# Mutating a minibinder against a YdgH/BhsA/McbA-like domain

The target is a YdgH/BhsA/McbA-like domain-containing protein from Serratia marcescens; the sequence used may be only one domain of it.

Target sequence: MKFKVILITLGLFSASAFSAQEITRSEIHQYNKTGNVSISSFRGSFDGALNELRNKVSNKGGEYYRVSSLATSGDSSHWSGTAVIYEKK

The binder is a 71-residue minibinder.

Starting design: PPVPDDIMRRMPDMHRREIEDAINNGDDVTVIDPKDAPPGIIPPNSPDIDPIIIVTSKDGTRPFYFWFPDQ

A model of the two together, with the target as the first chain:
């Protein structure tokens, strides 16, 4: 066997598509609040609403955030919510 | 009060105002555990889920579910 089958070498990038990173409650003391974002009447899924909050944080140049509130109608089709933007101390 | 004062104090003004208006309108406002929420509202395995507040309009148009993951 003189030929090696070349394995598909598509480099698996880590899914580092997160422009902003959510922090946990226990981590908050390591950060300073720098702003906030909100969504209102966002049509979509639970994950879509979370993505929209993250996108708004990223668009403001925020690196870290934490969702502070999220609300939806009974059919889970419209969302309102808030997130706080943080910076490492 | 249907929602503990410490929870009302901690929530963002946008949602606190909505809940206060609902109480003043005579809507049914209750606090439940995340495990009792309908599917698709909050992930069932989220480790830091705070209690959920349900507002049910007296006219039955739609309930609202409020989730406050930050304590």
């Amino acid at each position: 066997m003189k030929f090696k089958v070349i394995l598909i070498t598509l480099g698996l990038f880590s899914a580092s598509a997160f422009s902003a990173q959510e922090i946990t409650r226990s981590e908050i003391h390591q950060y300073n609040k720098t702003g906030n974002v909100s969504i209102s009447s966002f049509r979509g899924s639970f994950d879509g609403a979370l993505n929209e909050l993250r996108n708004k944080v990223s668009n403001k140049g925020g690196e870290y955030y934490r969702v502070s509130s999220l609300a939806t109608s009974g059919d889970s089709s419209h969302w309102s919510g808030t997130a706080v933007i943080y910076e490492k101390k | 009060p249907p929602v503990p004062d410490d929870i009302m104090r901690r929530m963002p003004d946008m949602h606190r105002r909505e809940i206060e208006d609902a109480i003043n309108n005579g809507d049914d406002v209750t606090v439940i555990d995340p495990k009792d929420a309908p599917p698709g509202i909050i992930p069932p395995n989220s480790p830091d889920i705070d209690p959920i507040i349900i507002v049910t309009s007296k006219d039955g148009t739609r309930p609202f579910y409020f989730w406050f993951p930050d304590q």

The site centers on a serine-rich target strand, Arg66 to Ser73, flanked by Ser80 to Thr82 on another strand. Phe46 and Leu50 add a greasy helical patch, and Arg25 and Arg66 bring positive charge. In the starting design, binder His15 hydrogen-bonded to target Ser69 and Ser80, Pro12 and Phe68 packed against Ser69, Pro43 covered Phe46, and Asp70 formed a salt bridge with Arg66. All structures and binding outcomes described here were computed, not measured in an experiment.

## 1. M11L and R62S

Judged against the baseline, here the starting design, the predicted effect of M11L with R62S on binding was a reduction, so neither mutation was kept. Met11 lies in a loop and Arg62 on the binder's third strand, and neither had a lasting contact with the target. The mutant's placement on the target was uncertain, so the contacts do not explain the loss.

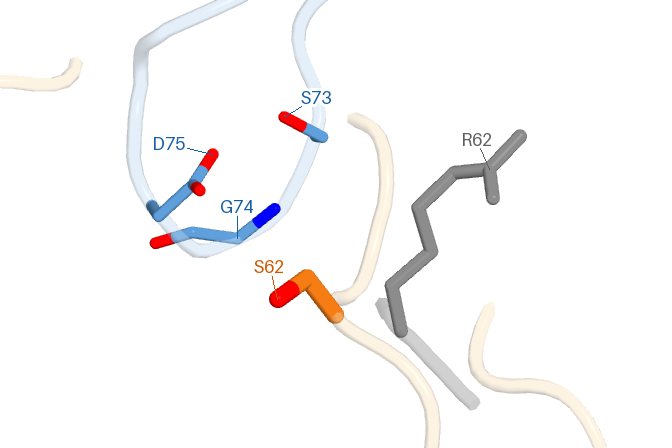
Close-up of R62S laid onto the earlier design's pose, with the old side chain gray, the new one orange, and target residues Ser73, Gly74 and Asp75 blue. Only one of the repeated predictions is pictured each time, with dashes for its possible hydrogen bonds; the discussion ignores those that don't recur across predictions.

## 2. H15R and G40D

H15R, on a binder helix, and G40D, in a loop, were evaluated together, and the predicted call was unfavorable. The baseline stayed put. His15 had hydrogen-bonded to target Ser69 and Ser80 while packing against Ser69, Leu70 and Ala71; Gly40 touched nothing steadily. No reliable interface was predicted for the mutant. Arginine is longer and more strongly charged than histidine, which may have suited this spot poorly, but G40D could share the blame.

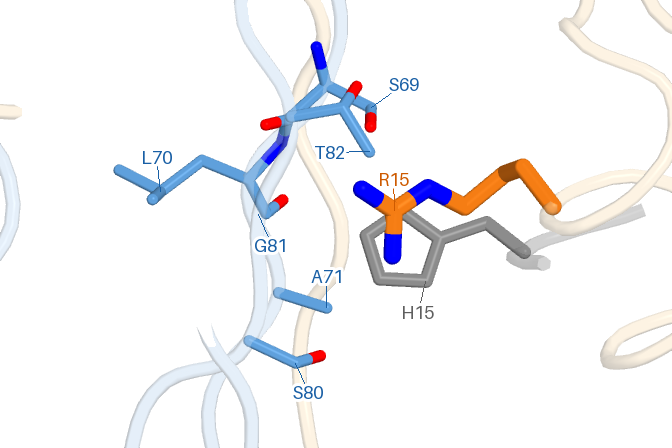
Close-up of H15R laid onto the earlier design's pose, with target residues Ser69, Leu70, Ala71, Ser80, Gly81 and Thr82.

## 3. I42L and P63I

What I42L and P63I produced together, where the target is concerned, was much tighter predicted binding, and both entered the baseline. Leu42, in a loop, made no steady contact, as Ile42 had not. On strand 3, Ile63 only grazed the target, around Ala71 to Ser73, much as Pro63 had around Thr72 to Gly74. The gains lay nearby: backbone hydrogen bonds from Arg62 to Gly74 and from Phe68 to Ser68, plus Phe68 packing on Val67. Proline lacks a backbone N–H, so removing it may have helped the strand pair, though the two mutations were not separated.

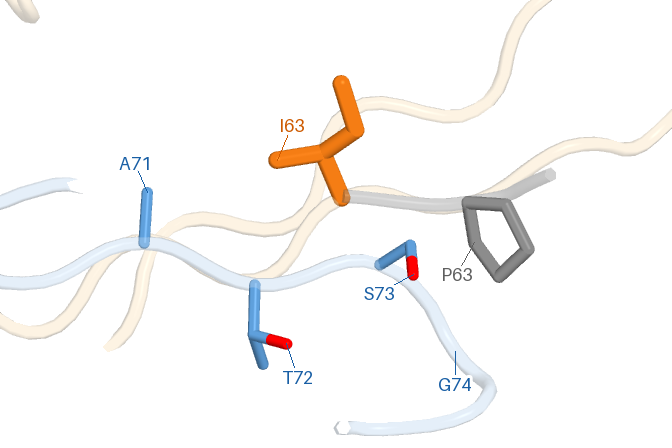
Close-up of P63I with target residues Ala71, Thr72, Ser73 and Gly74.

## 4. P12L and H15L

Predicted binding to the target under P12L and H15L was badly impaired, and the baseline was unchanged. Pro12, in a loop, had packed against target Ser68, Ser69 and Thr82, beside the His15 contacts described above. The model could not settle on an interface for the mutant. Leucine's side chain cannot hydrogen-bond to the serines as histidine's did, a plausible part of the loss, but the two changes came as a pair.

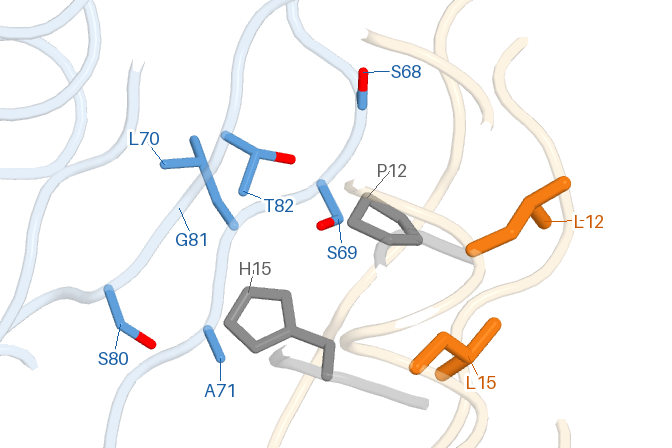
Close-up of H15L and P12L laid onto the earlier design's pose, with target residues Ser68, Ser69, Leu70, Ala71, Ser80, Gly81 and Thr82.

## 5. P12S

The predicted effect of P12S on binding, judged against the baseline, was a large reduction, and Pro12 stayed. This mutation was made alone, so the loss belongs to it. Ser12 gained hydrogen bonds to target Ser69 through both its backbone and its side chain, and still packed on Thr82, but it gave up the packing on Ser68 and Ser69. The Phe68–Ser68 backbone bond also vanished. Serine is smaller and more polar than proline, so the added hydrogen bonds probably did not repay the lost packing.

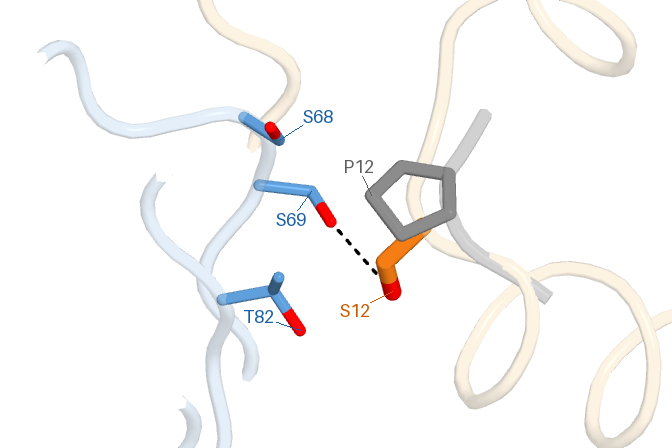
Close-up of P12S with target residues Ser68, Ser69 and Thr82.

## 6. F64M and F66P

F64M and F66P, both on strand 3, were evaluated for their joint effect, and the predicted call was strongly unfavorable. Neither was kept. Phe64 had paired with target Thr72 through the backbone and packed on Gly74; Phe66 had paired with Leu70 and packed on Leu70 and Trp79. The mutant had no dependable predicted interface. Proline at 66 cannot donate a backbone hydrogen bond and is a poor fit in strands, a likely contributor, while the share due to F64M is unknown.

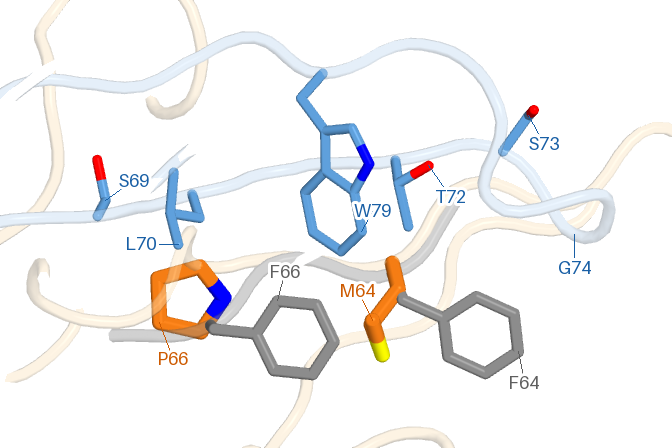
Close-up of F64M and F66P laid onto the earlier design's pose, with target residues Ser69, Leu70, Thr72, Ser73, Gly74 and Trp79.

## 7. M14R and F64W

What M14R and F64W produced, where the target is concerned, was far weaker predicted binding; the baseline held. Met14, on the same helix as His15, had lightly touched target residues Ser38 to Ser40 and Ser80 to Thr82, while Phe64 held Thr72 and Gly74 as before. The mutant's interface could not be predicted reliably. Both new side chains are larger, and arginine adds charge, so crowding is possible, but neither change was tested alone.

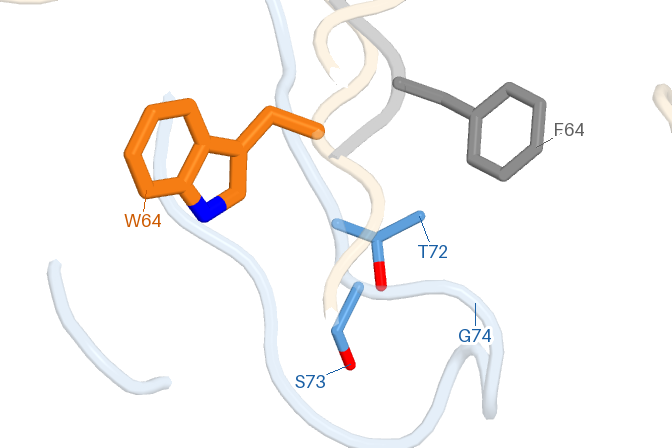
Close-up of F64W laid onto the earlier design's pose, with target residues Thr72, Ser73 and Gly74.

## 8. F66H and P69I

Predicted binding under F66H and P69I was severely impaired, and both were dropped. His66 kept the backbone bond to target Leu70 but lost the packing on Leu70 and Trp79. In the loop after the strand, Pro69 had packed on Arg25 and bonded to Arg66 through its backbone; Ile69 merely skimmed both. A new salt bridge from Asp50 to Arg25 did not compensate. Histidine is smaller and more polar than phenylalanine, which may explain the lost packing.

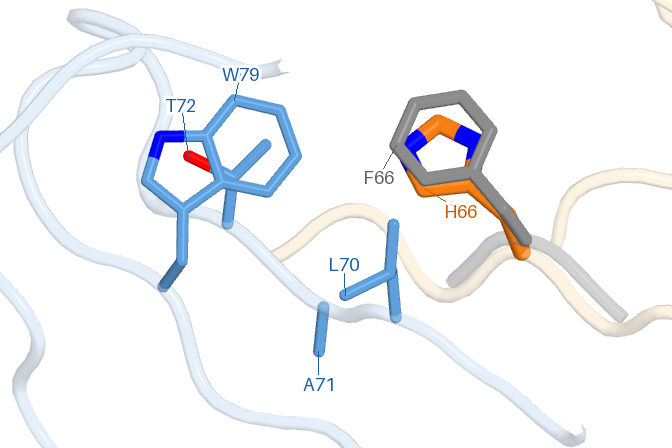
Close-up of F66H with target residues Leu70, Ala71, Thr72 and Trp79.

## 9. D21R and R62S

Judged against the baseline, the predicted effect of D21R with R62S was an improvement, and both were carried forward. Position 21, on the helix, had no steady target contact before or after. Ser62 kept the backbone bond to Gly74 that Arg62 had made, showing that this bond did not need the arginine side chain. The contacts do not explain the gain, nor say which mutation supplied it.

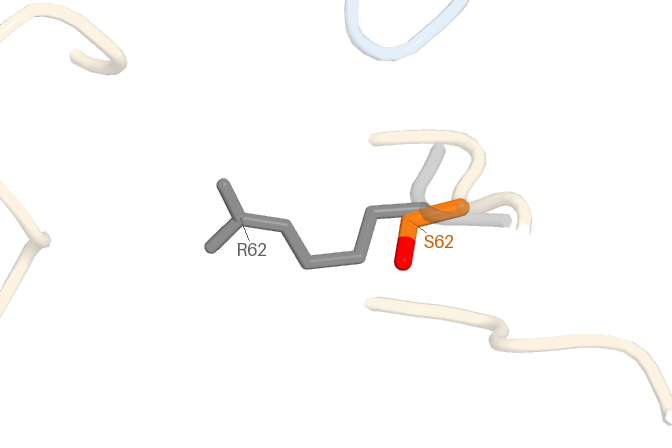
Close-up of R62S, with no target residue close enough to be drawn.

## 10. M14T and S46N

M14T, on the helix, and S46N, in a loop, were evaluated together, and the predicted call was strongly unfavorable. The baseline remained. Met14 had packed on target Ser80 and Gly81, while binder Ser46 only brushed target Phe46. The mutant could not be placed with confidence. Threonine is shorter and more polar than methionine and would probably cover less of that surface, though S46N may also have mattered.

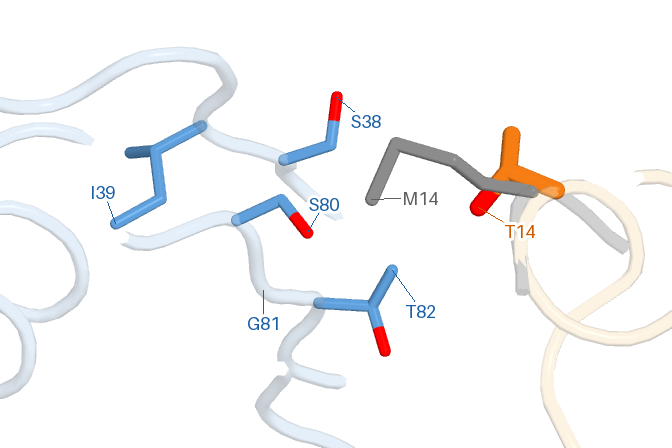
Close-up of M14T laid onto the earlier design's pose, with target residues Ser38, Ile39, Ser80, Gly81 and Thr82.

## 11. F64V and F68Q

What F64V and F68Q produced, where the target is concerned, was much weaker predicted binding, so neither was kept. Val64 retained the backbone bond to Thr72 but not the packing on Gly74. Phe68 had packed along target Val67 to Leu70; Gln68 packed on Arg66 instead, and its side chain hydrogen-bonded to the backbone of Val67. Met14's packing and an Asp48–Arg66 salt bridge also disappeared. Both mutations removed an aromatic ring, and the lost packing probably outweighed the new hydrogen bond.

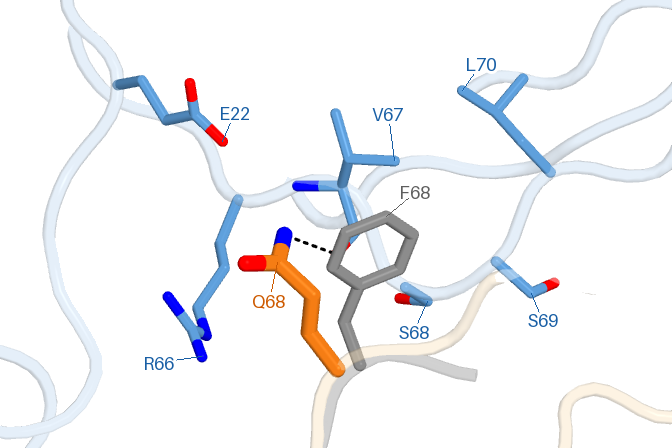
Close-up of F68Q with target residues Glu22, Arg66, Val67, Ser68, Ser69 and Leu70.

## 12. S62M and P69D

Predicted binding under S62M and P69D was greatly impaired, and the baseline stood. Met62 kept the backbone bond to Gly74. Asp69 lost proline's packing on Arg25 but bonded through its backbone to both Arg25 and Arg66, and Pro44 newly packed on Phe46. These contacts do not account for so large a drop.

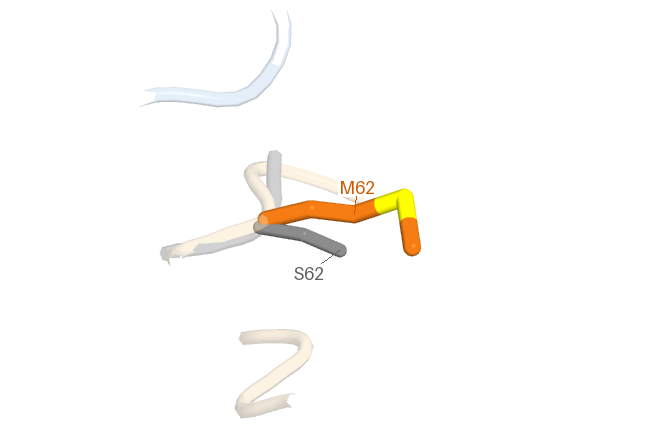
Close-up of S62M, with no target residue close enough to be drawn.

## 13. Y65I and D70V

Judged against the baseline, the predicted effect of Y65I with D70V was a large reduction, and both were discarded. On strand 3, Ile65 still packed on target Ala71, as Tyr65 had. In the end loop, Val70 packed on Ile28, which Asp70 had only grazed. The listed contacts thus look no poorer, and the loss remains unexplained.

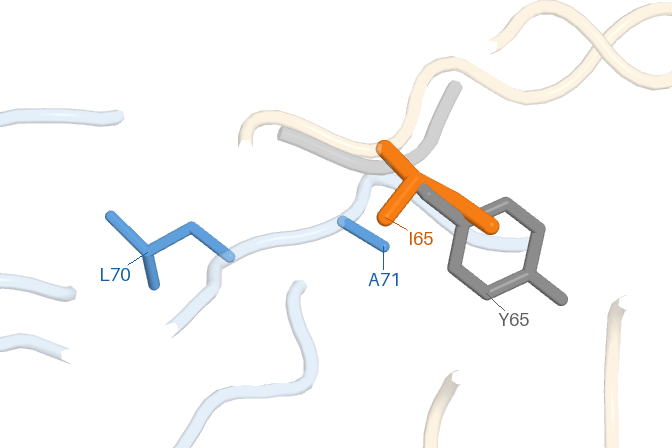
Close-up of Y65I with target residues Leu70 and Ala71.

## 14. W67F

W67F, a lone mutation on strand 3, was evaluated for its effect on binding, and the predicted call was favorable. Phe67 joined the baseline. Both side chains touched target Ser68 only lightly, while Ile49 gained packing on Phe46. Phenylalanine is smaller but still aromatic; the direct contacts give no clear reason for the gain.

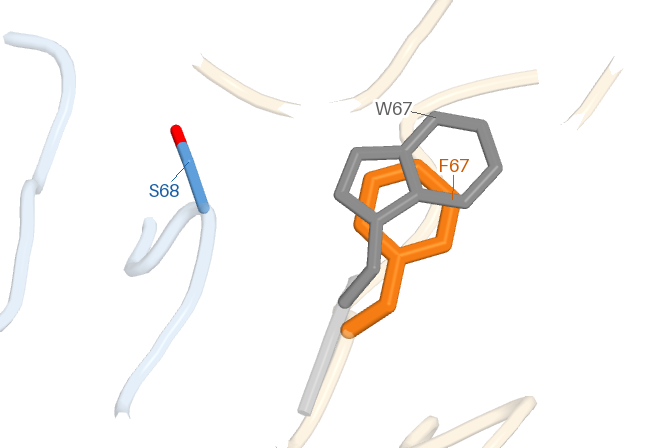
Close-up of W67F with target residue Ser68.

## 15. P44E and P69D

What P44E and P69D produced, where the target is concerned, was tighter predicted binding, and both were carried forward. Glu44, in a loop, made no steady contact, as Pro44 had not. Asp69 exchanged packing on Arg25 for a salt bridge with it and kept the backbone bond to Arg66; Asp48 also gained a salt bridge to Arg25. Opposite charges plausibly helped here. Since P69D had lost alongside S62M, that partner is a suspect in the earlier failure, though the baseline had also changed.

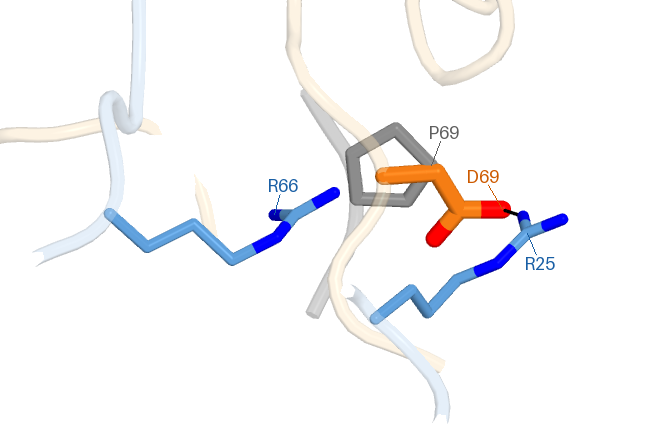
Close-up of P69D with target residues Arg25 and Arg66.

## 16. I32T and D48T

Predicted binding under I32T and D48T was heavily impaired, and the baseline was kept. Ile32, on strand 1, had no steady target contact, whereas Asp48, in a loop, made salt bridges with Arg25 and Arg66. The mutant yielded no trustworthy interface. Threonine carries no charge to offer those arginines, a probable factor, but I32T was not ruled out.

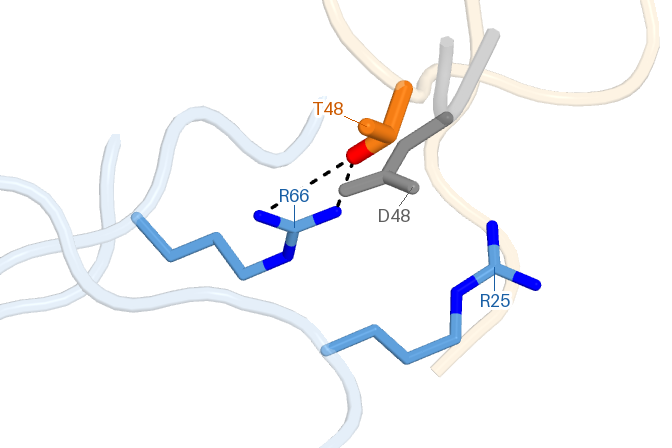
Close-up of D48T with target residues Arg25 and Arg66.

## 17. P43I and F68L

Judged against the baseline, the predicted effect of P43I with F68L was a large reduction, and neither was adopted. Pro43, in a loop, had packed on target Phe46, and Phe68 had covered Val67 to Leu70 while pairing with Ser68. The mutant's predicted placement was unreliable. Leucine is greasy but lacks the aromatic ring, which may matter at 68; P43I leaves that unproven.

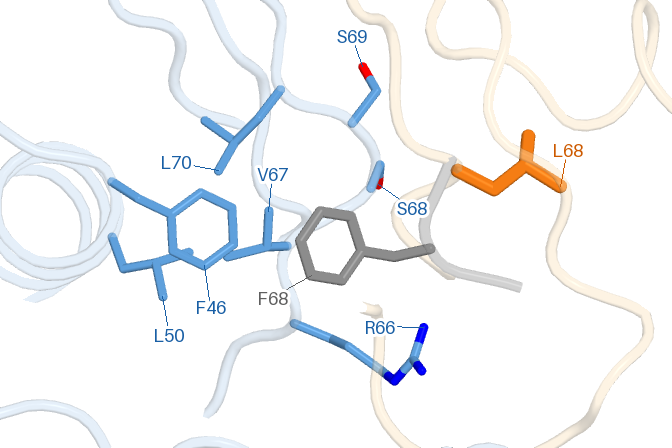
Close-up of F68L laid onto the earlier design's pose, with target residues Phe46, Leu50, Arg66, Val67, Ser68, Ser69 and Leu70.

## 18. M11K and F64Y

M11K and F64Y were evaluated together, and the predicted call was strongly unfavorable, leaving the baseline as it was. Lys11 lost Met11's faint touch on Ser69, while Tyr64 kept the backbone bond to Thr72. Leu42, Pro43 and Phe68 gained packing on Phe46, Asp47 and Leu50, respectively, but Pro12 and Met14 lost packing on Thr82 and Ser80, and Asp48 lost its salt bridge to Arg25. Those losses fit the direction of the result, without showing which mutation caused them.

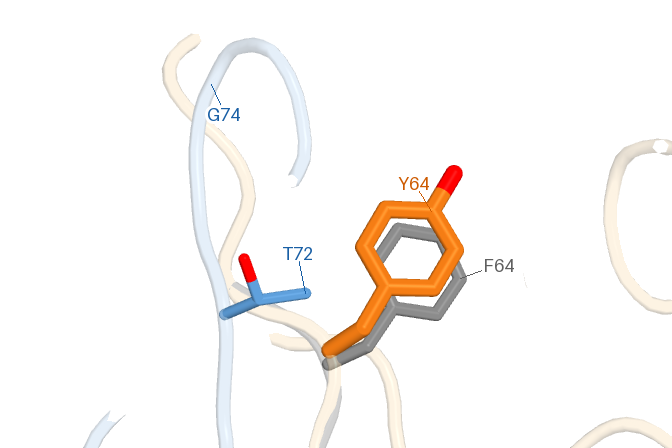
Close-up of F64Y with target residues Thr72 and Gly74.

## The final design

The best design overall was the mutant from trial 15, carrying D21R, I42L, P44E, R62S, P63I, W67F and P69D. It was predicted to bind far better than the starting design.

Final design: PPVPDDIMRRMPDMHRREIERAINNGDDVTVIDPKDAPPGILPENSPDIDPIIIVTSKDGTSIFYFFFDDQ

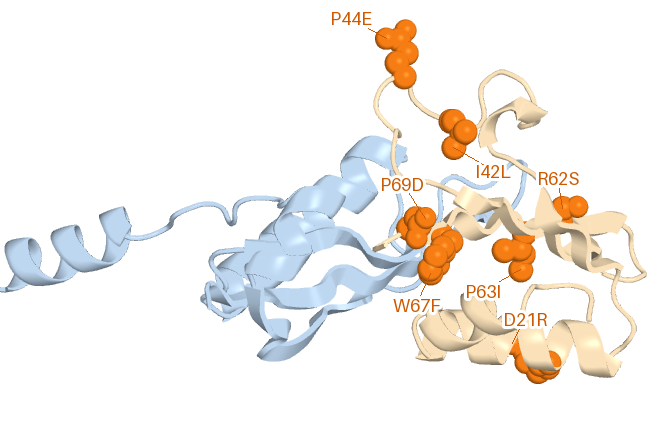
The whole final complex, with the target pale blue, the binder pale orange, and the side chains that differ from the start shown as orange spheres.

## What this target wants from a binder

The predictions favor a binder strand that pairs with target residues Ser68 to Gly74 through its backbone and keeps aromatic side chains at 64, 66 and 68. Every replacement tried at those three positions sat in a losing mutant, but always with a partner, so the individual costs are uncertain. At 67, phenylalanine was favored over tryptophan, the one gain traced to a single mutation.

Against the serine-rich surface, the predictions favor Pro12, whose replacement by serine was costly on its own. They also favor His15, which both packs and hydrogen-bonds, and a greasy Met14, though the evidence for these two comes only from paired mutations.

Near Arg25 and Arg66, acidic side chains at 48 and 69 are favored, with the caution that Asp69 both won and lost depending on its company. Pro43 is worth keeping over Phe46. Serine at 62 served well in the later baseline, despite one earlier loss, and methionine there is suspect. What to avoid, on these predictions, is trading packing for a few extra hydrogen bonds, or removing negative charge that faces the arginines.